Student: The target is the energy transducer TonB from unclassified Alistipes: MKSLNVAVLSLLLFAGAAANGRPTAGDPAAPVKTETGKDSVTAKADVLPSFRGGPERLAEYLRVNLRYPKEEVAAGTEGRVVVRMVISKTGEVREPEIVQSLSPACDAEVIRIVRAMPRWKPGKSGGQPVNVYFTLPVTFRLPK

The starting binder is: QSLIEVNIADMQFYQFMEQQGGYESDGSRRILREFQRELEKAKSSRERMRILAKYIRLYEAEARR

Predicted complex (target, then binder):
């Protein structure tokens, strides 16, 4: 019996998704018509997109470049902003969308920084670069 | 001094869910909220990784229902 822990599951997902990484059921016209500027975005990828230098470098990039809006500091606003973006097959960050909001100013700052990101390593499916969703949670916290 | 935090386990759980069934179903949203609640209390990277592994298993169990 194969163990389904995180490490084993990740390896199996990459290998198992190679041939069938694209959902094809019921959507040949709809995704393109409803999403301005989106190419086909793969629901599953064999190789996930990554920020160059990995998740630790992504976290560092955000700490250095994100600004806590002054009005939100004054208001005592803390919490999570979650943004979903497309990492294109060329590594460009496109079409950021707030999926969990904190405040207009915090949301706007996250959008600004995401749009300013350098190219990522793109995801792959079947050995080919693909457009893939990436979802990024960011926490705004004040000193205690 | 204000802080910006990015929790790597939080990112990894979102990436895991994106590759599975997503996080938009009622069951997935409940598991995500519980994960984030528990993750917020974690004090070390080891504890965060343990929580991540726990919730990956819970997500998989929910997906089989």

Tutor: All structures and effects on binding here are computed predictions, not measurements.

Student: Binder Ile4 rests against target Leu66, Tyr68 and Phe140, while binder Glu5 forms a salt bridge with target Arg141 and a backbone hydrogen bond with target Thr139. What would you expect from leucine in place of Ile4 and arginine in place of Glu5?

Tutor: Weaker predicted binding. Leucine keeps those contacts and adds target Arg67, but the salt bridge disappears and the binder shifts. Arginine may be unwelcome beside the positive Arg141, though either swap could be responsible.

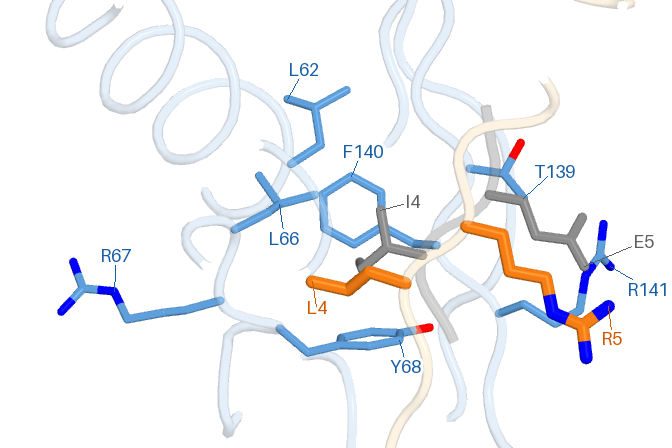
Leucine at 4 and arginine at 5 near target Tyr68 and Arg141, with old side chains gray, new ones orange and target residues blue. Each close-up shows one of several predicted models, with close polar atoms joined by dashes; the text counts only contacts that most of the models share.

Student: Binder Val6 touches target Ala59 and Leu62; binder Glu60 has no steady partner. Do asparagine in place of Val6 and aspartate in place of Glu60 hurt or help?

Tutor: They are predicted to hurt, and no reliable complex emerges. A polar amide probably suits that hydrophobic patch poorly.

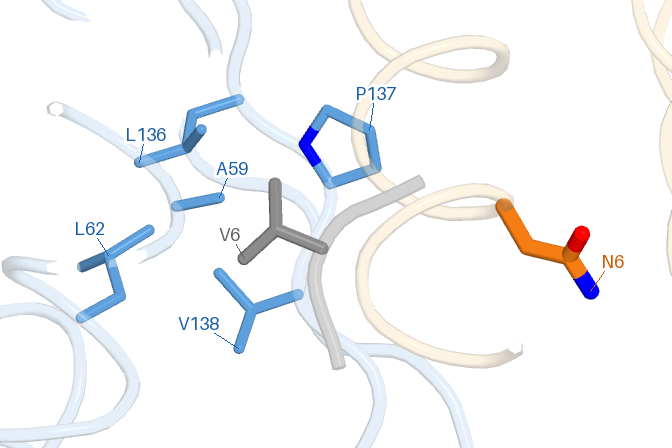
Asparagine at 6, overlaid on the earlier pose, near target Ala59 and Leu62.

Student: In a binder loop, Tyr23 hydrogen-bonds to target Thr135, and Glu24 makes no lasting contact. How does a variant with methionine in place of Tyr23 and lysine in place of Glu24 compare?

Tutor: It is modelled to bind about as well as the best design so far. Neither new residue holds the target, so the tyrosine's bond looks dispensable.

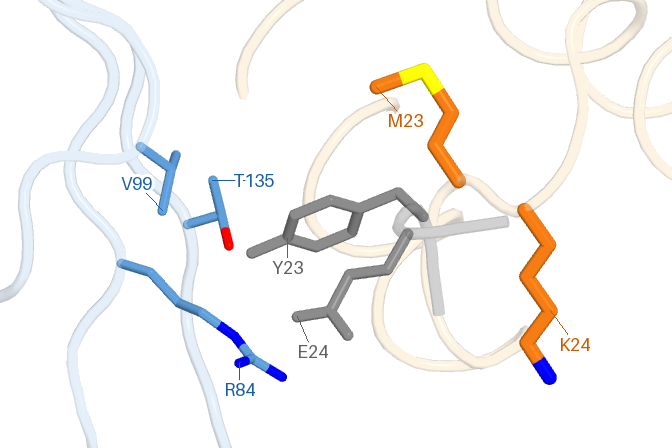
Methionine at 23 and lysine at 24, with target Arg84, Val99 and Thr135.

Student: Binder Ser2 touches target Tyr68, and Glu5 pairs with target Arg141. What should alanine in place of Ser2 and glutamine in place of Glu5 do?

Tutor: Probably nothing to predicted binding. Alanine keeps the contact, and glutamine keeps the backbone bond while lying against Arg141. The salt bridge seems optional.

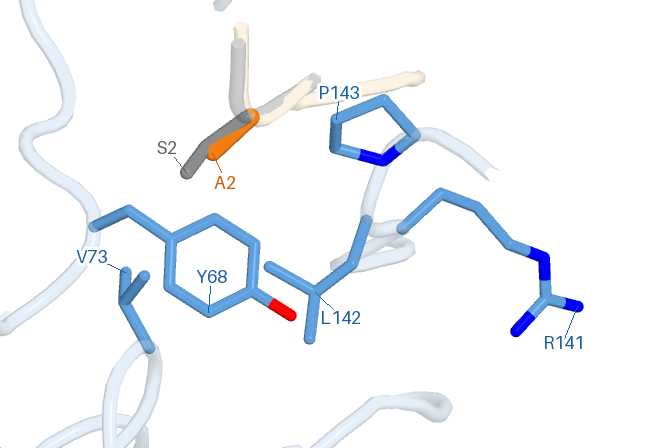
Alanine at 2, with target Tyr68 and Pro143.

Student: Binder Asp26 and Ala63 sit in helices without steady target contacts. Do proline in place of Asp26 and isoleucine in place of Ala63 hurt or help?

Tutor: Neither, by prediction. The binder shifts, but both positions stay out of the interface, which may explain the tolerance.

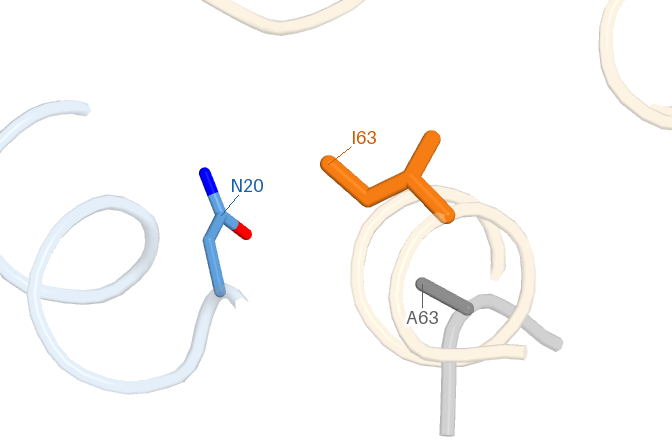
Isoleucine at 63, with target Asn20.

Student: Binder Met11 nestles against target Leu58, Leu136 and Pro137. Describe the variant with glutamate in place of Met11 and leucine in place of the salt-bridging Glu5.

Tutor: It is expected to bind far more weakly, with no dependable placement. Burying a charge among hydrophobic residues is the likely problem, although the leucine may contribute.

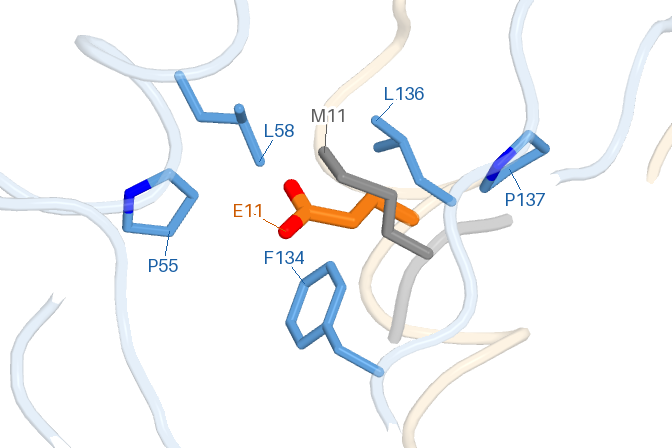
Glutamate at 11, with target Leu58, Leu136 and Pro137.

Student: What would you expect from threonine in place of Ile4, which touches target Leu66, Tyr68 and Phe140, plus asparagine in place of Tyr23, which bonds to target Thr135?

Tutor: Weaker computed binding. Threonine reaches the same residues, but Asn23 has no partner, the binder moves, and its Gln19 loses target Ala45 and Leu48. Since losing Tyr23 is tolerated in another variant, I suspect threonine's hydroxyl in a nonpolar site.

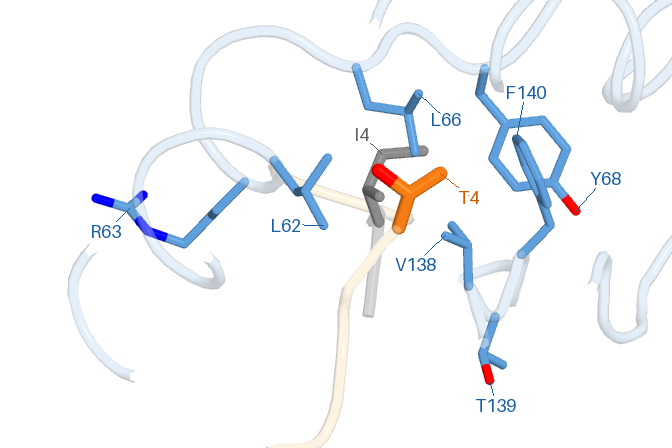
Threonine at 4, with target Leu66, Tyr68 and Phe140.

Student: Binder Gln1 grazes target Pro143, and Glu5 pairs with target Arg141. Say whether proline in place of Gln1 and aspartate in place of Glu5 hurt or help.

Tutor: Neither, in the prediction. Proline also just brushes Pro143. Aspartate preserves the salt bridge and backbone bond, so a shorter acid apparently suffices.

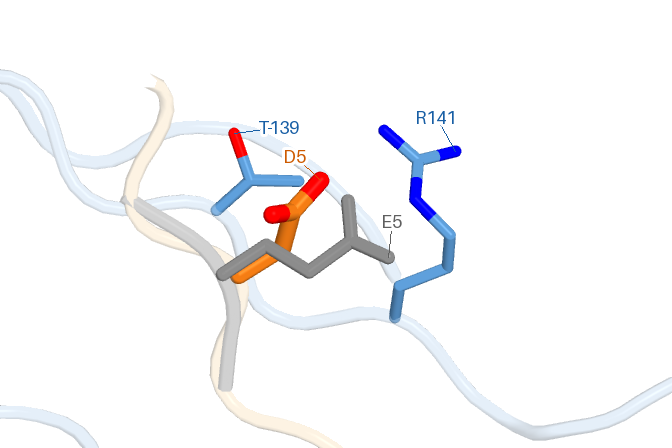
Aspartate at 5, with target Thr139 and Arg141.

Student: In the binder's first helix, Asp10 forms a salt bridge with target Arg80 and touches target Pro137, while Gln15 meets target Phe134. How does the variant with tyrosine in place of Asp10 and leucine in place of Gln15 bind?

Tutor: Far more weakly, the prediction says, and its position is uncertain. Trading a charge pair for a bulky ring could be costly, but the two effects cannot be separated.

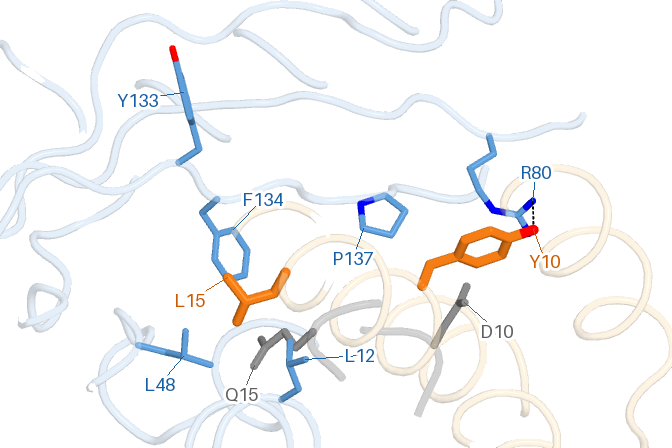
Tyrosine at 10 and leucine at 15, with target Arg80 and Phe134.

Student: Binder Tyr14 lies across target Val82, Thr135 and Pro137. What should threonine in place of Tyr14 do, together with valine in place of Gln15, beside target Phe134?

Tutor: Greatly weaken predicted binding, leaving no trustworthy arrangement. Threonine covers less surface, and both newcomers branch near the backbone, which may destabilize the helix.

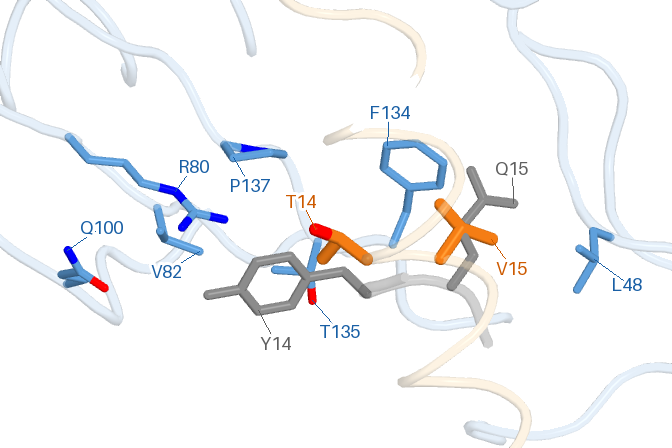
Threonine at 14 and valine at 15, with target Val82, Phe134 and Pro137.

Student: Does methionine in place of that same Tyr14 hurt or help, alongside methionine in place of Gln1, which skims target Pro143?

Tutor: The pair is predicted to hurt. Met1 has no steady contact, and Met14 keeps target Thr135 and Pro137 but misses Val82. The broad ring probably spans this surface better.

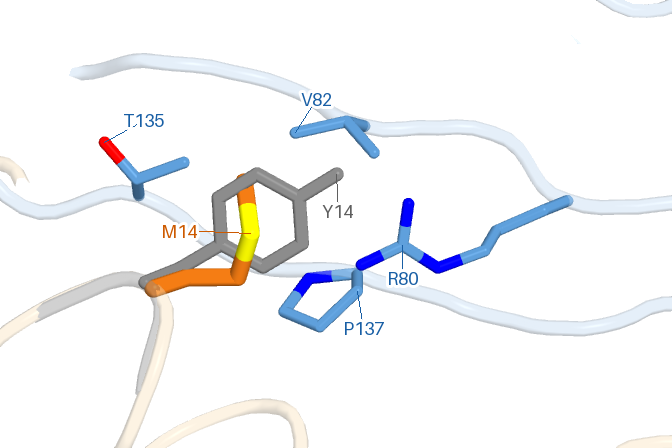
Methionine at 14 near target Val82, Thr135 and Pro137, with the old binder overlaid on the new pose.

Student: Binder Ile4 still meets target Leu66, Tyr68 and Phe140, and Gln15 meets target Phe134. Describe the variant with valine in place of Ile4 and asparagine in place of Gln15.

Tutor: It is modelled to bind more tightly, replacing the starting binder as the best design so far. Valine keeps all three partners. Asparagine retains Phe134 and hydrogen-bonds to the backbone of target Thr135, although binder Glu18 and Tyr23 lose their bonds to that residue. The shorter amide may fit better, and valine offers threonine's shape without its polarity; either could help.

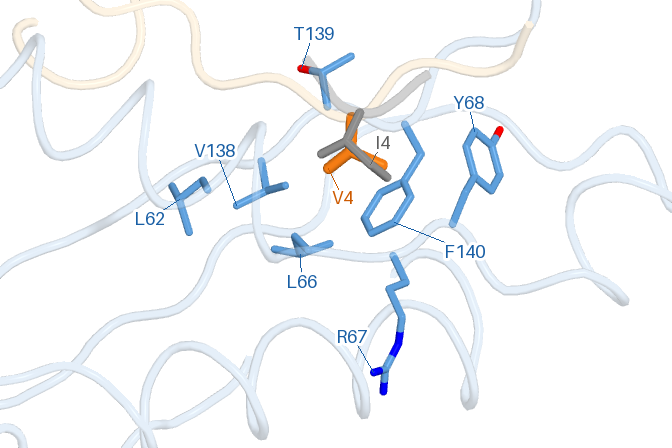
Valine at 4, with target Leu66, Tyr68 and Phe140.

Student: In that design, Met11 touches target Leu58, Phe134, Leu136 and Pro137, and Tyr14 covers target Val82, Thr135 and Pro137. What would glutamine in place of Met11 and leucine in place of Tyr14 do?

Tutor: Sharply weaken computed binding. Leucine keeps the tyrosine's partners, but glutamine loses both target leucines. Lost hydrophobic packing at 11 is plausible, perhaps compounded by the missing ring.

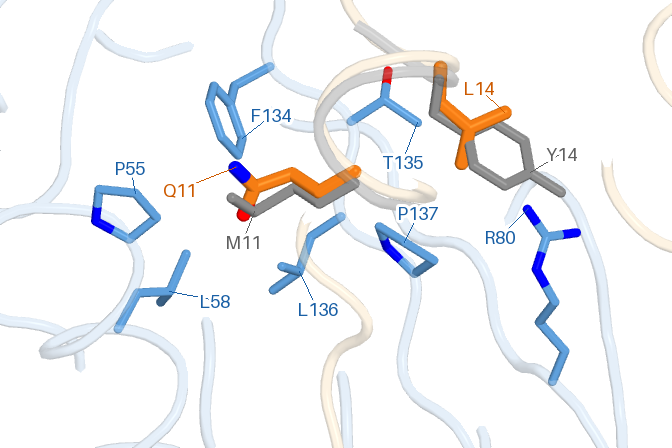
Glutamine at 11 and leucine at 14, with target Leu58, Leu136 and Pro137.

Student: Binder Asp10 pairs with target Arg80, while binder Phe16 lacks a steady partner. Do glutamate in place of Asp10 and proline in place of Phe16 hurt or help?

Tutor: They are predicted to hurt badly, and no clear binding mode remains. Proline probably disrupts the helix carrying much of the interface, so glutamate cannot be judged alone.

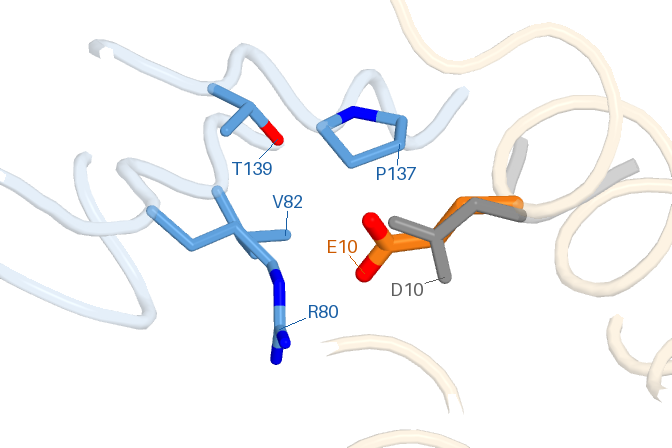
Glutamate at 10, with target Arg80 and Pro137.

Student: Binder Gln19 touches target Leu48, and binder Gln36 hydrogen-bonds to target Arg80. How does the variant with lysine in place of Gln19 and arginine in place of Gln36 compare?

Tutor: Its expected binding is far weaker. Lysine only grazes the target. Arginine bonds to target Gln100 but brings positive charge close to Arg80, so repulsion and looser packing may both matter.

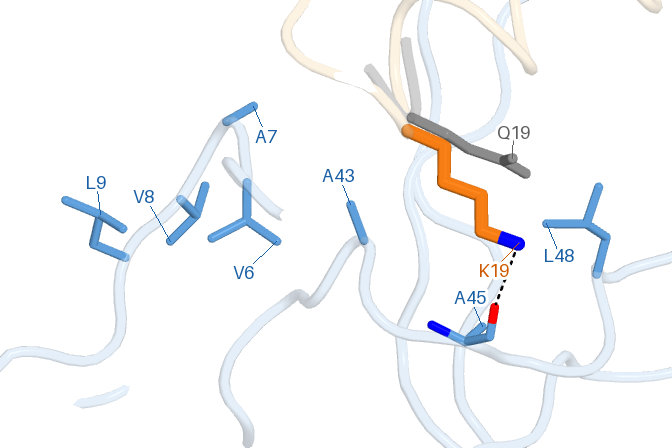
Lysine at 19, with target Ala43, Ala45 and Leu48.

Student: Binder Val6 now contacts target Leu62 and Leu136, while Tyr23 brushes target Val99 and Thr135. What do you expect from leucine in place of Val6 and phenylalanine in place of Tyr23?

Tutor: Stronger predicted binding, so both swaps carry forward. Leucine adds target Leu58, Ala59 and Pro137, while phenylalanine has no steady contact here. Fuller packing at 6 probably outweighs binder Val4 losing target Tyr68 and binder Met11 losing target Leu136, though neither swap is tested alone.

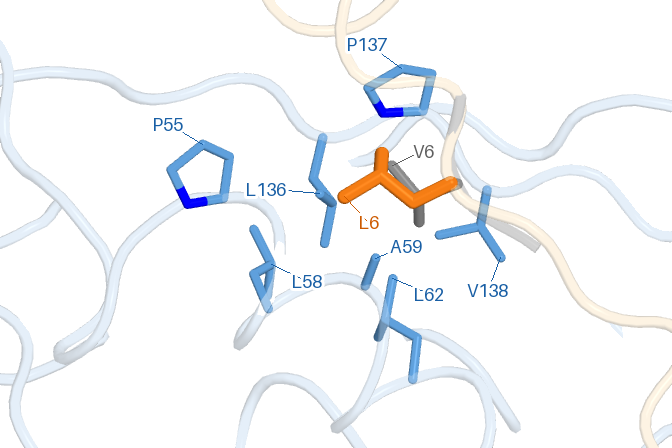
Leucine at 6, with target Leu58, Ala59, Leu62, Leu136 and Pro137.

Student: Binder Leu3 touches target Tyr68, Arg141, Leu142 and Pro143, with a backbone bond to Arg141. Does tyrosine in place of Leu3 hurt or help, alongside proline in place of Gln1, which grazes Pro143?

Tutor: Together they are predicted to help, and both stay. Tyrosine keeps only the Arg141 contacts, and proline remains peripheral. Binder Ser2 and Glu5 gain packing against target Tyr68 and Arg141, respectively. Proline appears in an earlier neutral variant, which hints at tyrosine, but the contacts do not clearly explain the gain.

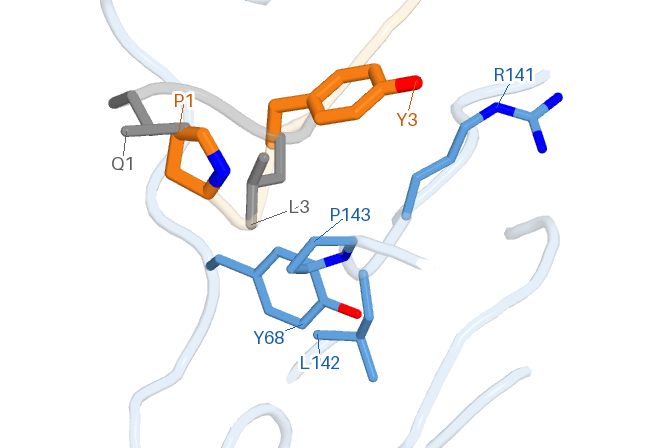
Tyrosine at 3 and proline at 1, with target Tyr68, Arg141 and Pro143.

Student: Which design is best overall?

Tutor: That last one, with Pro1, Tyr3, Val4, Leu6, Asn15 and Phe23, is predicted to bind far better than the start: PSYVELNIADMQFYNFMEQQGGFESDGSRRILREFQRELEKAKSSRERMRILAKYIRLYEAEARR

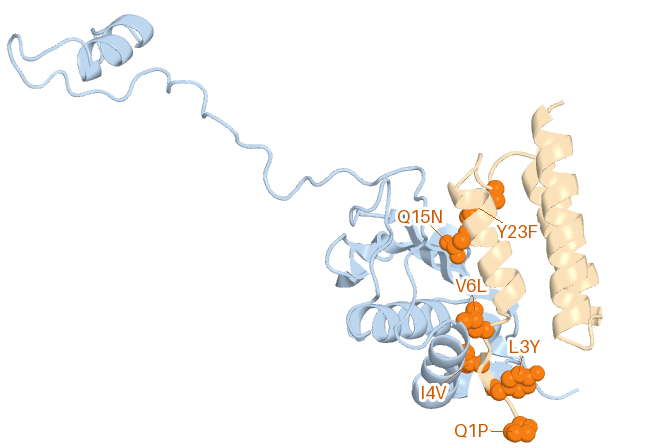
The final complex, with the target pale blue, the binder pale orange and changed side chains as orange spheres.

Student: What does this target want from a binder?

Tutor: The predictions favor a short strand whose positions 3 and 5 pair with the backbone of target Arg141 and Thr139. Position 3 accommodates tyrosine, and 5 accepts an acid or glutamine. They favor hydrophobic side chains nearby: valine at 4, leucine at 6 and methionine at 11. Along the first helix, they favor aspartate at 10 facing target Arg80, tyrosine at 14 over target Val82 and Pro137, and asparagine at 15 reaching the target's backbone. Binder positions 23, 24, 26 and 63 appear tolerant.

They disfavor polar residues at 4, 6 and 11, smaller side chains at 14, proline within the first helix, and positive charges facing target Arg80 or Arg141. Because the swaps come in pairs, each single-position preference remains an inference.